A nanobody against a toxin-antitoxin repressor from Nanohaloarchaea

A phenylalanine on a strand near the target's N-terminus gave this site its character, sitting beside helical leucines and valines fringed with charged residues. The target was a cytotoxic translational repressor of a toxin-antitoxin stability system from unclassified Candidatus Nanohaloarchaea, and the binder a 113-residue nanobody. Nothing was measured: all structures and outcomes were computational predictions.

Target sequence: MNYSFKETAKNSLEELDVDEVKEILRLIEEMIEEGFSHPKVKMIKERNGDWVYRLKVDRENTNHRVFLDYVEGDIKILDIMHRDVAYEGKYGNG

Starting nanobody: QVQLVESGGGLVQPGRSLRLSCAASGYISIFQFMAWYRQAPGKQRELVASISRDGVRIYADSVKGRFTISRDNGKNTVYLQMNSLKPEDTAVYYCNVLLTDYWGQGTQVTVSS

Predicted structure:
Amino acid sequence: MNYSFKETAKNSLEELDVDEVKEILRLIEEMIEEGFSHPKVKMIKERNGDWVYRLKVDRENTNHRVFLDYVEGDIKILDIMHRDVAYEGKYGNG
Amino acid sequence: QVQLVESGGGLVQPGRSLRLSCAASGYISIFQFMAWYRQAPGKQRELVASISRDGVRIYADSVKGRFTISRDNGKNTVYLQMNSLKPEDTAVYYCNVLLTDYWGQGTQVTVSS
Repeated sequence: MNYSFKETAKNSLEELDVDEVKEILRLIEEMIEEGFSHPKVKMIKERNGDWVYRLKVDRENTNHRVFLDYVEGDIKILDIMHRDVAYEGKYGNG
Repeated sequence: QVQLVESGGGLVQPGRSLRLSCAASGYISIFQFMAWYRQAPGKQRELVASISRDGVRIYADSVKGRFTISRDNGKNTVYLQMNSLKPEDTAVYYCNVLLTDYWGQGTQVTVSS
């Protein structure tokens, strides 16, 4: 599986501490190897009614949520957000 | 397997610039993130910068605004432009495929009066 970053996710990564980025990337690579049955991956419903995958990153002082789509064999990383704010917007229960 | 060879290190005065290159024997376009690490004597190896295939750039706080990572997949080369060098940047710099054991042998950068 290939993956790429939407502009919002790219901007988030570029502002994070390198140790946080490494942990987030490590979990993304684990998900790619294990597939969407990975225990930290769940589907959630966005406020607009669309479904998205969420990868939970909670270790090594890194507490982030990675939101992604899977389209035509490719993963698109949509957003990377700290857990404290991740569900305040479009990924929150509406 | 891929081989990585760093070049461009040297002895420079504080405030000057250096450009490191990392030549790969294979296609780097298959690797999502390429990285530069450094190791000063008596210290742990630390991530300096990383760049994704699609241009996401990640920097250690100590080098933000001074260093720029880039990659040229067509030339199978990764670069590190190091501006405004400080004595604390003195280290062996290593090219690496992030999250793997693919490492170069390193190139020495010494920043001293």

Numbering is sequential along each chain, not an antibody scheme. Changes were always to the nanobody, and each design was compared with its parent, the best so far.

The first design combined F33T in CDR1 with D54E and I58V in CDR2. Phe33 had rested on the target's Phe5 and Leu25, Asp54 had hydrogen-bonded to the Phe5 backbone, and Ile58 had covered target Val18 and Val21. It underperformed badly in silico, with no reliable binding mode. Losing the ring was a plausible, unisolated cause.

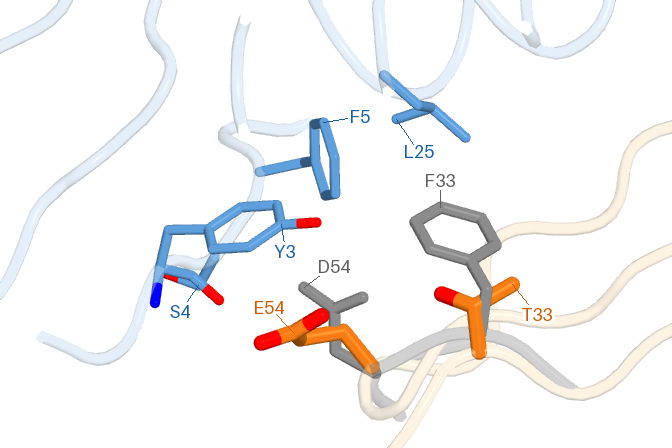
D54E and F33T overlaid on the parent's pose near target Phe5 and Leu25, with old side chains gray, new ones orange and target residues blue. Dashes in these pictures mark polar contacts in a single prediction; the text goes by what most predictions agree on, which may be fewer bonds.

Next came I58Y, Y59Q and L98K. Beside Ile58's valine contacts, Tyr59 had only grazed target Val18, and Leu98 in CDR3 target Leu25. The design fell far below the parent and could not be placed confidently. Tyrosine may have been too bulky at 58.

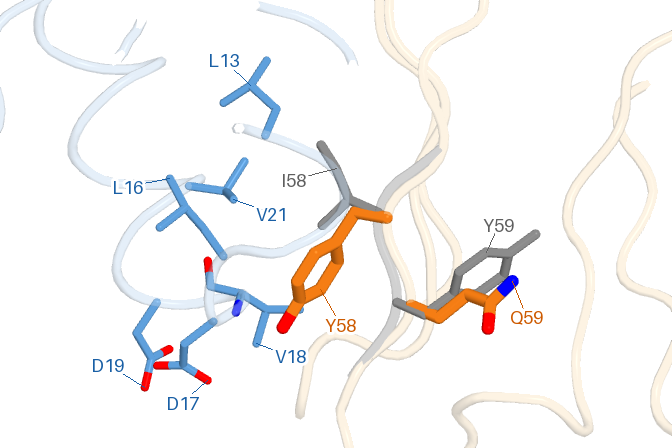
I58Y and Y59Q overlaid on the parent's pose near target Val18 and Val21.

G55Y replaced a CDR2 glycine that brushed the target's Lys10 and Glu14. Performance in silico was essentially unchanged. The tyrosine made the same faint contacts, suggesting a peripheral position, and was not kept.

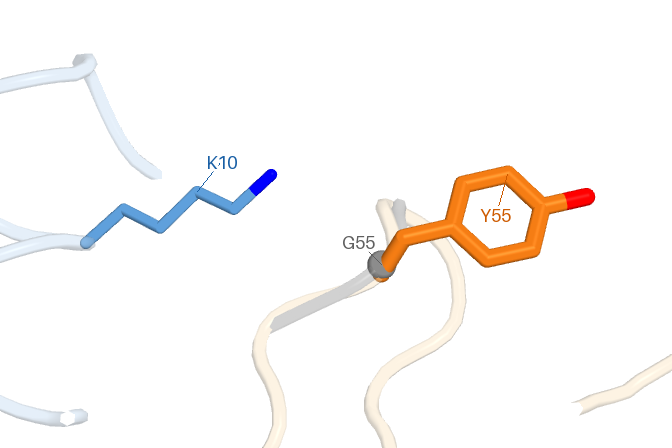
G55Y beside target Lys10.

F33L alone exchanged the ring against target Phe5 and Leu25 for a branched aliphatic chain. The design underperformed severely, leaving no dependable pose. Hydrophobicity was apparently insufficient here without a broad aromatic face.

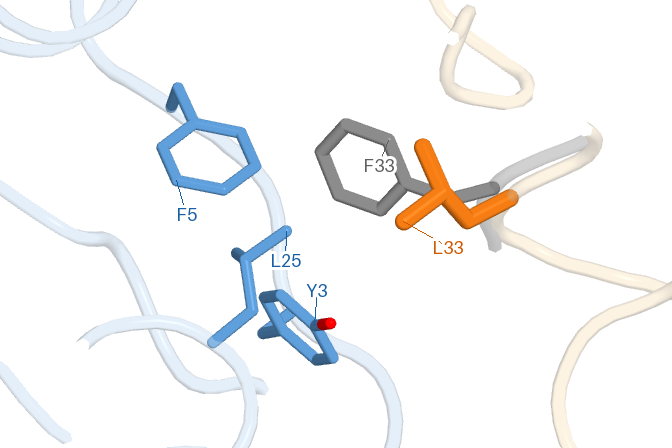
F33L overlaid on the parent's pose near target Phe5 and Leu25.

R53S and D54E altered the CDR2 residues that hydrogen-bonded to the target's Asn2 and Phe5 backbone, respectively. This pair also fell far short, and its placement was uncertain. Serine probably could not match arginine's reach.

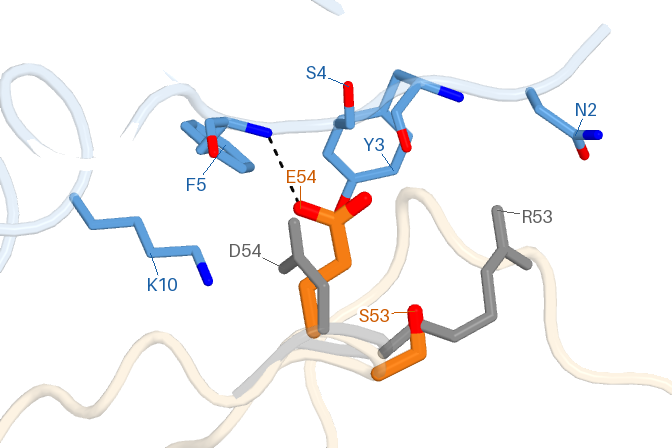
R53S and D54E near target Asn2, Phe5 and Lys10.

R53F changed only the arginine bonded to target Asn2. In silico it underperformed heavily, with no trustworthy complex. A phenyl ring cannot donate that hydrogen bond, so this parent may have depended on the polar link.

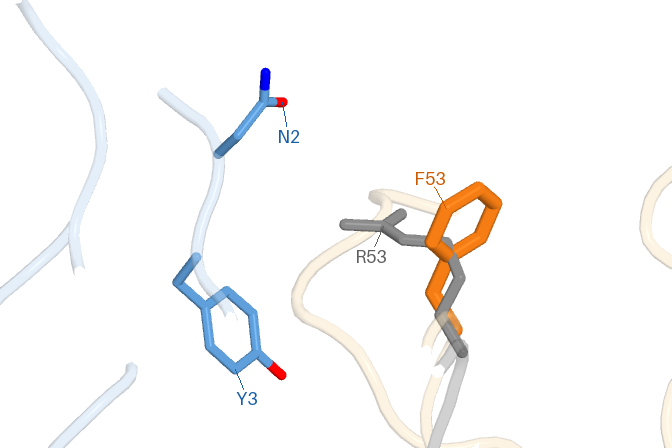
R53F near target Asn2 and Tyr3.

R53E came with L98M and L99Q, altering the Asn2 contact, Leu98's light touch on target Leu25, and Leu99's packing against Leu25 and Arg26. The result was far below the parent, without a credible pose. Either the charge reversal or a polar residue at 99 could have been responsible.

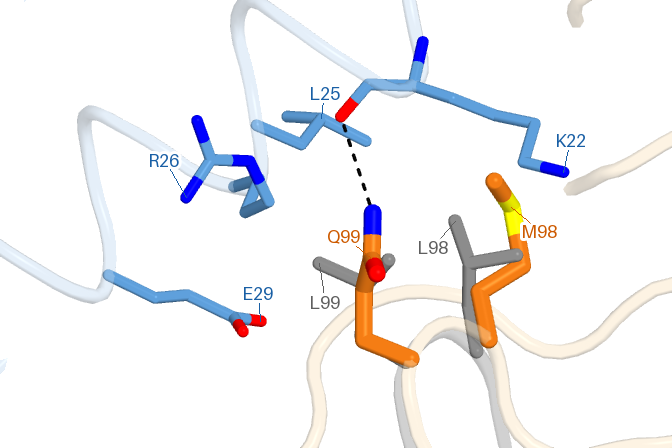
L98M and L99Q near target Lys22, Leu25 and Arg26.

V56L and I58V lengthened one CDR2 side chain and shortened another. Val56 had lain against the target's Phe5, Lys10 and Leu13, and Ile58 against Val18 and Val21. The design outperformed the parent in silico and replaced it. Leu56 traded Phe5 for Glu14, while Val58 added Leu13. The nanobody's Tyr59 gained a backbone-to-backbone hydrogen bond with target Val18, and its Asp61 a backbone hydrogen bond and packing with target Asp17. Together the changes perhaps let this stretch seat more closely.

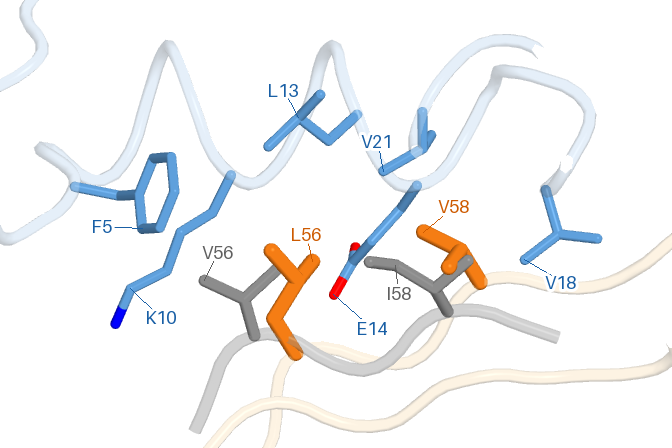
V56L and I58V among target Lys10, Leu13, Glu14, Val18 and Val21.

F33W enlarged the ring lying on target Phe5 and Leu25. It outperformed the parent and was carried forward. Tryptophan kept the same partners, and its wider face probably covered them better, consistent with the earlier loss on substituting leucine.

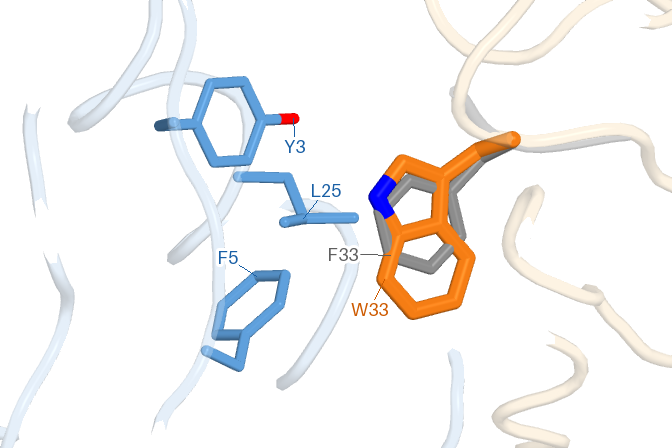
F33W against target Phe5 and Leu25.

Q32N, D54E and L56I followed. In this parent Gln32 only skimmed the target's Tyr3 and Phe5, Asp54 formed a salt bridge with Lys10, and Leu56 contacted Lys10, Leu13 and Glu14. Outperforming in silico, the trio became the new parent. Ile56 added Phe5, and the nanobody's Phe31 and Trp33 gained packing on target Tyr3 and Leu13, respectively. Asn32 merely grazed Glu29, and Glu54 Lys10. Better nonpolar packing seemingly outweighed the lost salt bridge, though no single change could be credited.

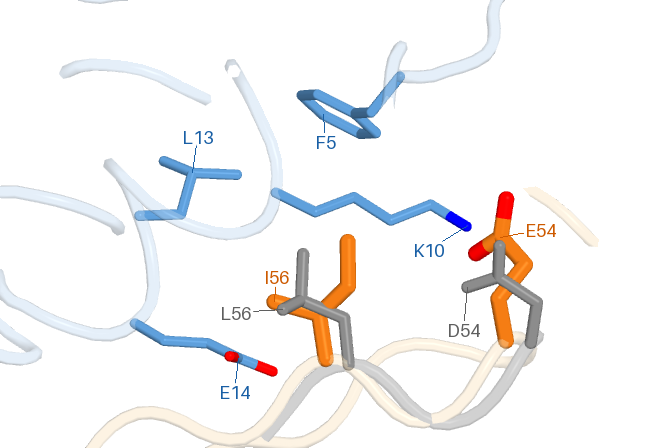
L56I and D54E near target Phe5, Lys10, Leu13 and Glu14.

V58Y and L99Y placed tyrosines where Val58 met the target's Leu13, Val18 and Val21, and Leu99 its Lys22, Leu25 and Arg26. The design underperformed by a wide margin and had no convincing pose. Crowding at either position could explain it.

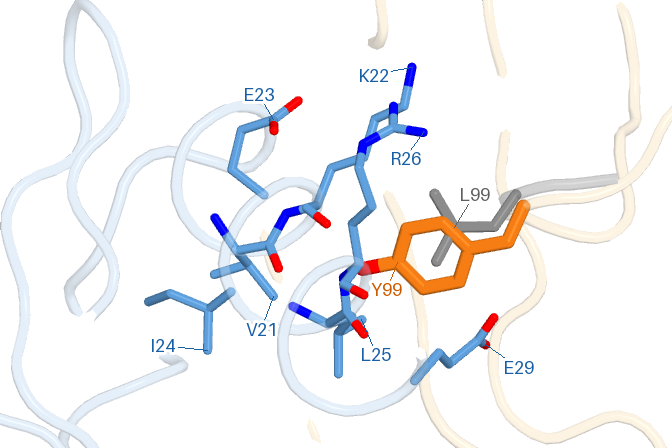
L99Y overlaid on the parent's pose near target Lys22, Leu25 and Arg26.

S50L replaced a CDR2 serine that scarcely reached target Val18. It ran level with the parent in silico. Leucine did pack against Val18 and Val21, but the added contact brought no evident benefit, and the serine stayed.

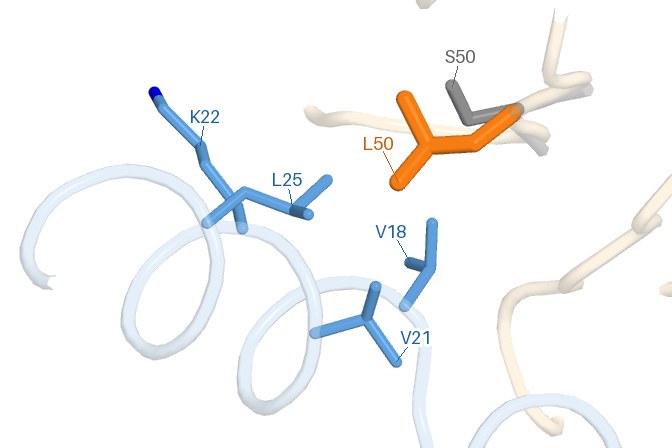
S50L beside target Val18 and Val21.

F31W, N32S and Y59I were made together. Phe31 had leaned on the target's Asn2 and Tyr3, Asn32 had brushed Glu29, and Tyr59 had held the backbone bond to Val18. The design underperformed markedly. Trp31 retained only Asn2, Ser32 made no consistent contact, and Ile59 lost the hydrogen bond, suggesting that both ends of the interface had loosened.

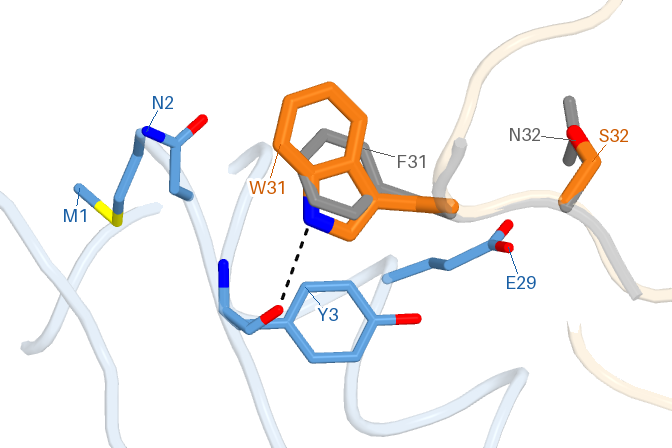
F31W and N32S near target Asn2, Tyr3 and Glu29.

V58L and Y59F lengthened the valine against target Leu13, Val18 and Val21 and removed the hydroxyl from the tyrosine backbone-bonded to Val18. Performance in silico dropped steeply, and no pose was reliable. Phenylalanine could still make a backbone bond, so leucine's shape was the more obvious suspect, though it was not tested alone.

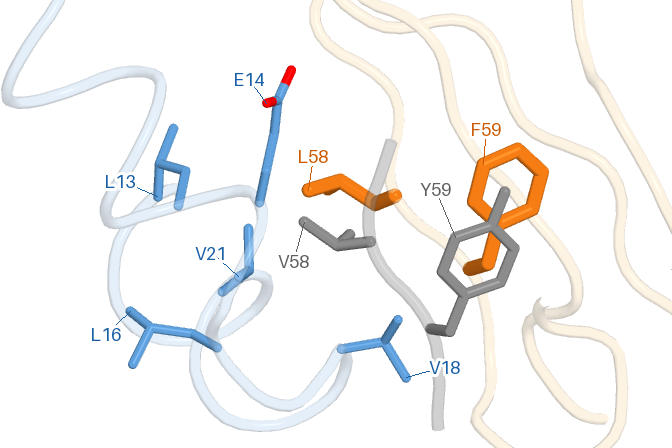
V58L and Y59F near target Leu13, Val18 and Val21.

W33E accompanied L98F and L99Y. Trp33 by now covered the target's Phe5, Leu13, Val21 and Leu25, while Leu98 met Lys22 and Leu99 met Lys22, Leu25 and Arg26. The design greatly underperformed, with its position unresolved. Burying a carboxylate on that nonpolar patch would likely be costly, whatever the CDR3 rings contributed.

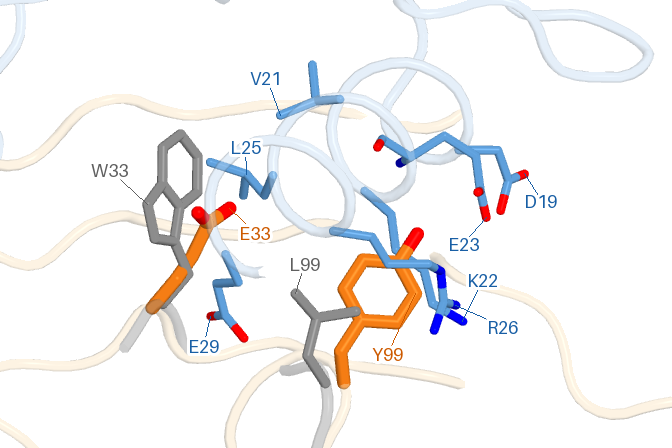
W33E and L99Y overlaid on the parent's pose near target Val21, Lys22, Leu25 and Arg26.

F31V, W33V and V58R altered Phe31's contact with target Asn2 and Tyr3, Trp33's central patch, and Val58's seat among Leu13, Val18 and Val21. It trailed the parent badly and gave no believable complex. Shrinking the aromatics and introducing charge among aliphatic residues probably both hurt.

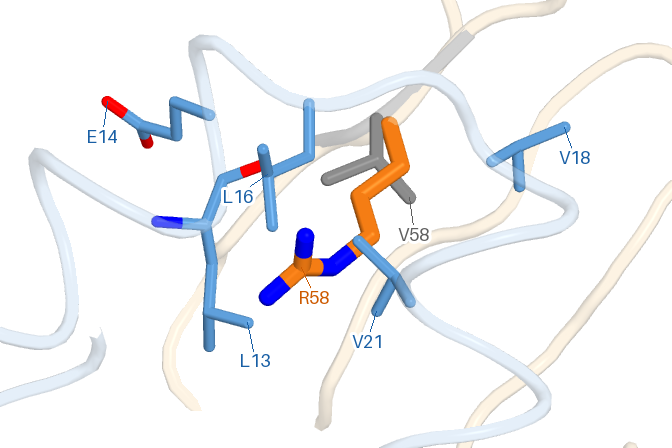
V58R overlaid on the parent's pose near target Leu13, Val18 and Val21.

L98N and L99F changed the CDR3 leucines lying along the target helix at Lys22, Leu25 and Arg26. The design underperformed sharply in silico, and the nanobody shifted. Asn98 moved to Glu29, and Phe99 kept only Leu25 and Arg26. Asn32 and Trp33 picked up target Tyr3, but Phe31 lost Asn2 and Tyr3, and Trp33 lost Val21. The leucines may have held the whole interface in register.

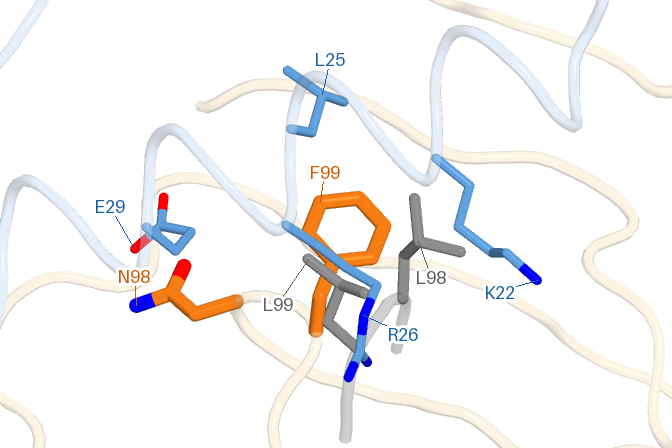
L98N and L99F near target Lys22, Leu25, Arg26 and Glu29.

F31H and I56K replaced the ring on target Asn2 and Tyr3 and the isoleucine among Phe5, Lys10, Leu13 and Glu14. The pair underperformed by a large margin, without a secure pose. Lysine at 56 would put charge beside nonpolar residues and Lys10, a plausible penalty despite nearby Glu14.

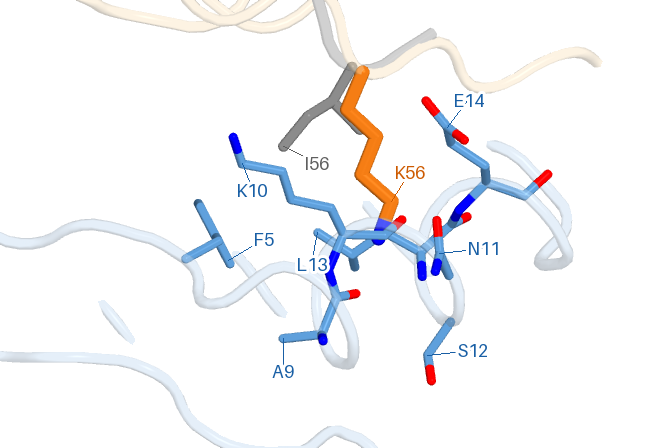
I56K overlaid on the parent's pose near target Phe5, Lys10, Leu13 and Glu14.

The best design overall was the tenth, carrying Q32N, F33W, D54E, V56I and I58V relative to the start. It far outperformed the starting nanobody in silico, with a confidently predicted interface.

Final nanobody: QVQLVESGGGLVQPGRSLRLSCAASGYISIFNWMAWYRQAPGKQRELVASISREGIRVYADSVKGRFTISRDNGKNTVYLQMNSLKPEDTAVYYCNVLLTDYWGQGTQVTVSS

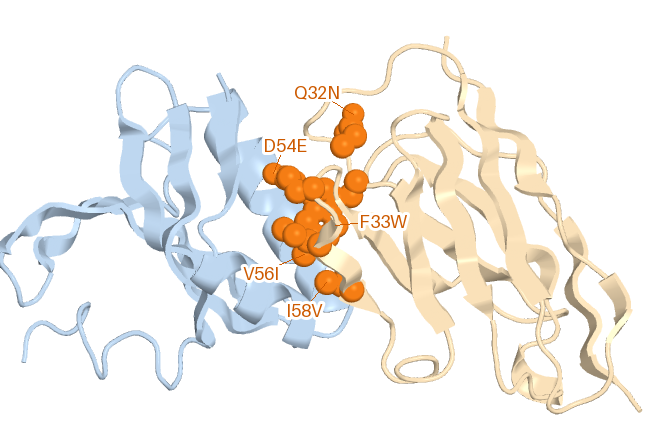
The final complex, with the target pale blue, the nanobody pale orange and side chains differing from the start as orange spheres.

For this target, the predictions favored a large aromatic at nanobody position 33, best of all tryptophan, over target Phe5, Leu13, Val21 and Leu25. Beside it they favored compact, beta-branched side chains: Ile56 against Phe5, Lys10, Leu13 and Glu14, and Val58 against Leu13, Val18 and Val21. Around that core, Phe31 covered target Asn2 and Tyr3, Leu98 and Leu99 followed the helix from Lys22 to Arg26, and Tyr59 bonded to the Val18 backbone. The framework helped too, with Leu47 on target Val18 and Lys22 and Tyr37 hydrogen-bonded to Lys22, although Asp61's backbone bond to target Asp17 brought like charges close.

Extra bulk at 50 or 55 bought nothing. The predictions argued against shrinking 33 or replacing Arg53, even though that arginine was not among the final design's main contacts. On the weaker evidence of combined changes, they also disfavored charge at 33, 56 or 58, bulk at 58, and aromatic or polar replacements for the CDR3 leucines.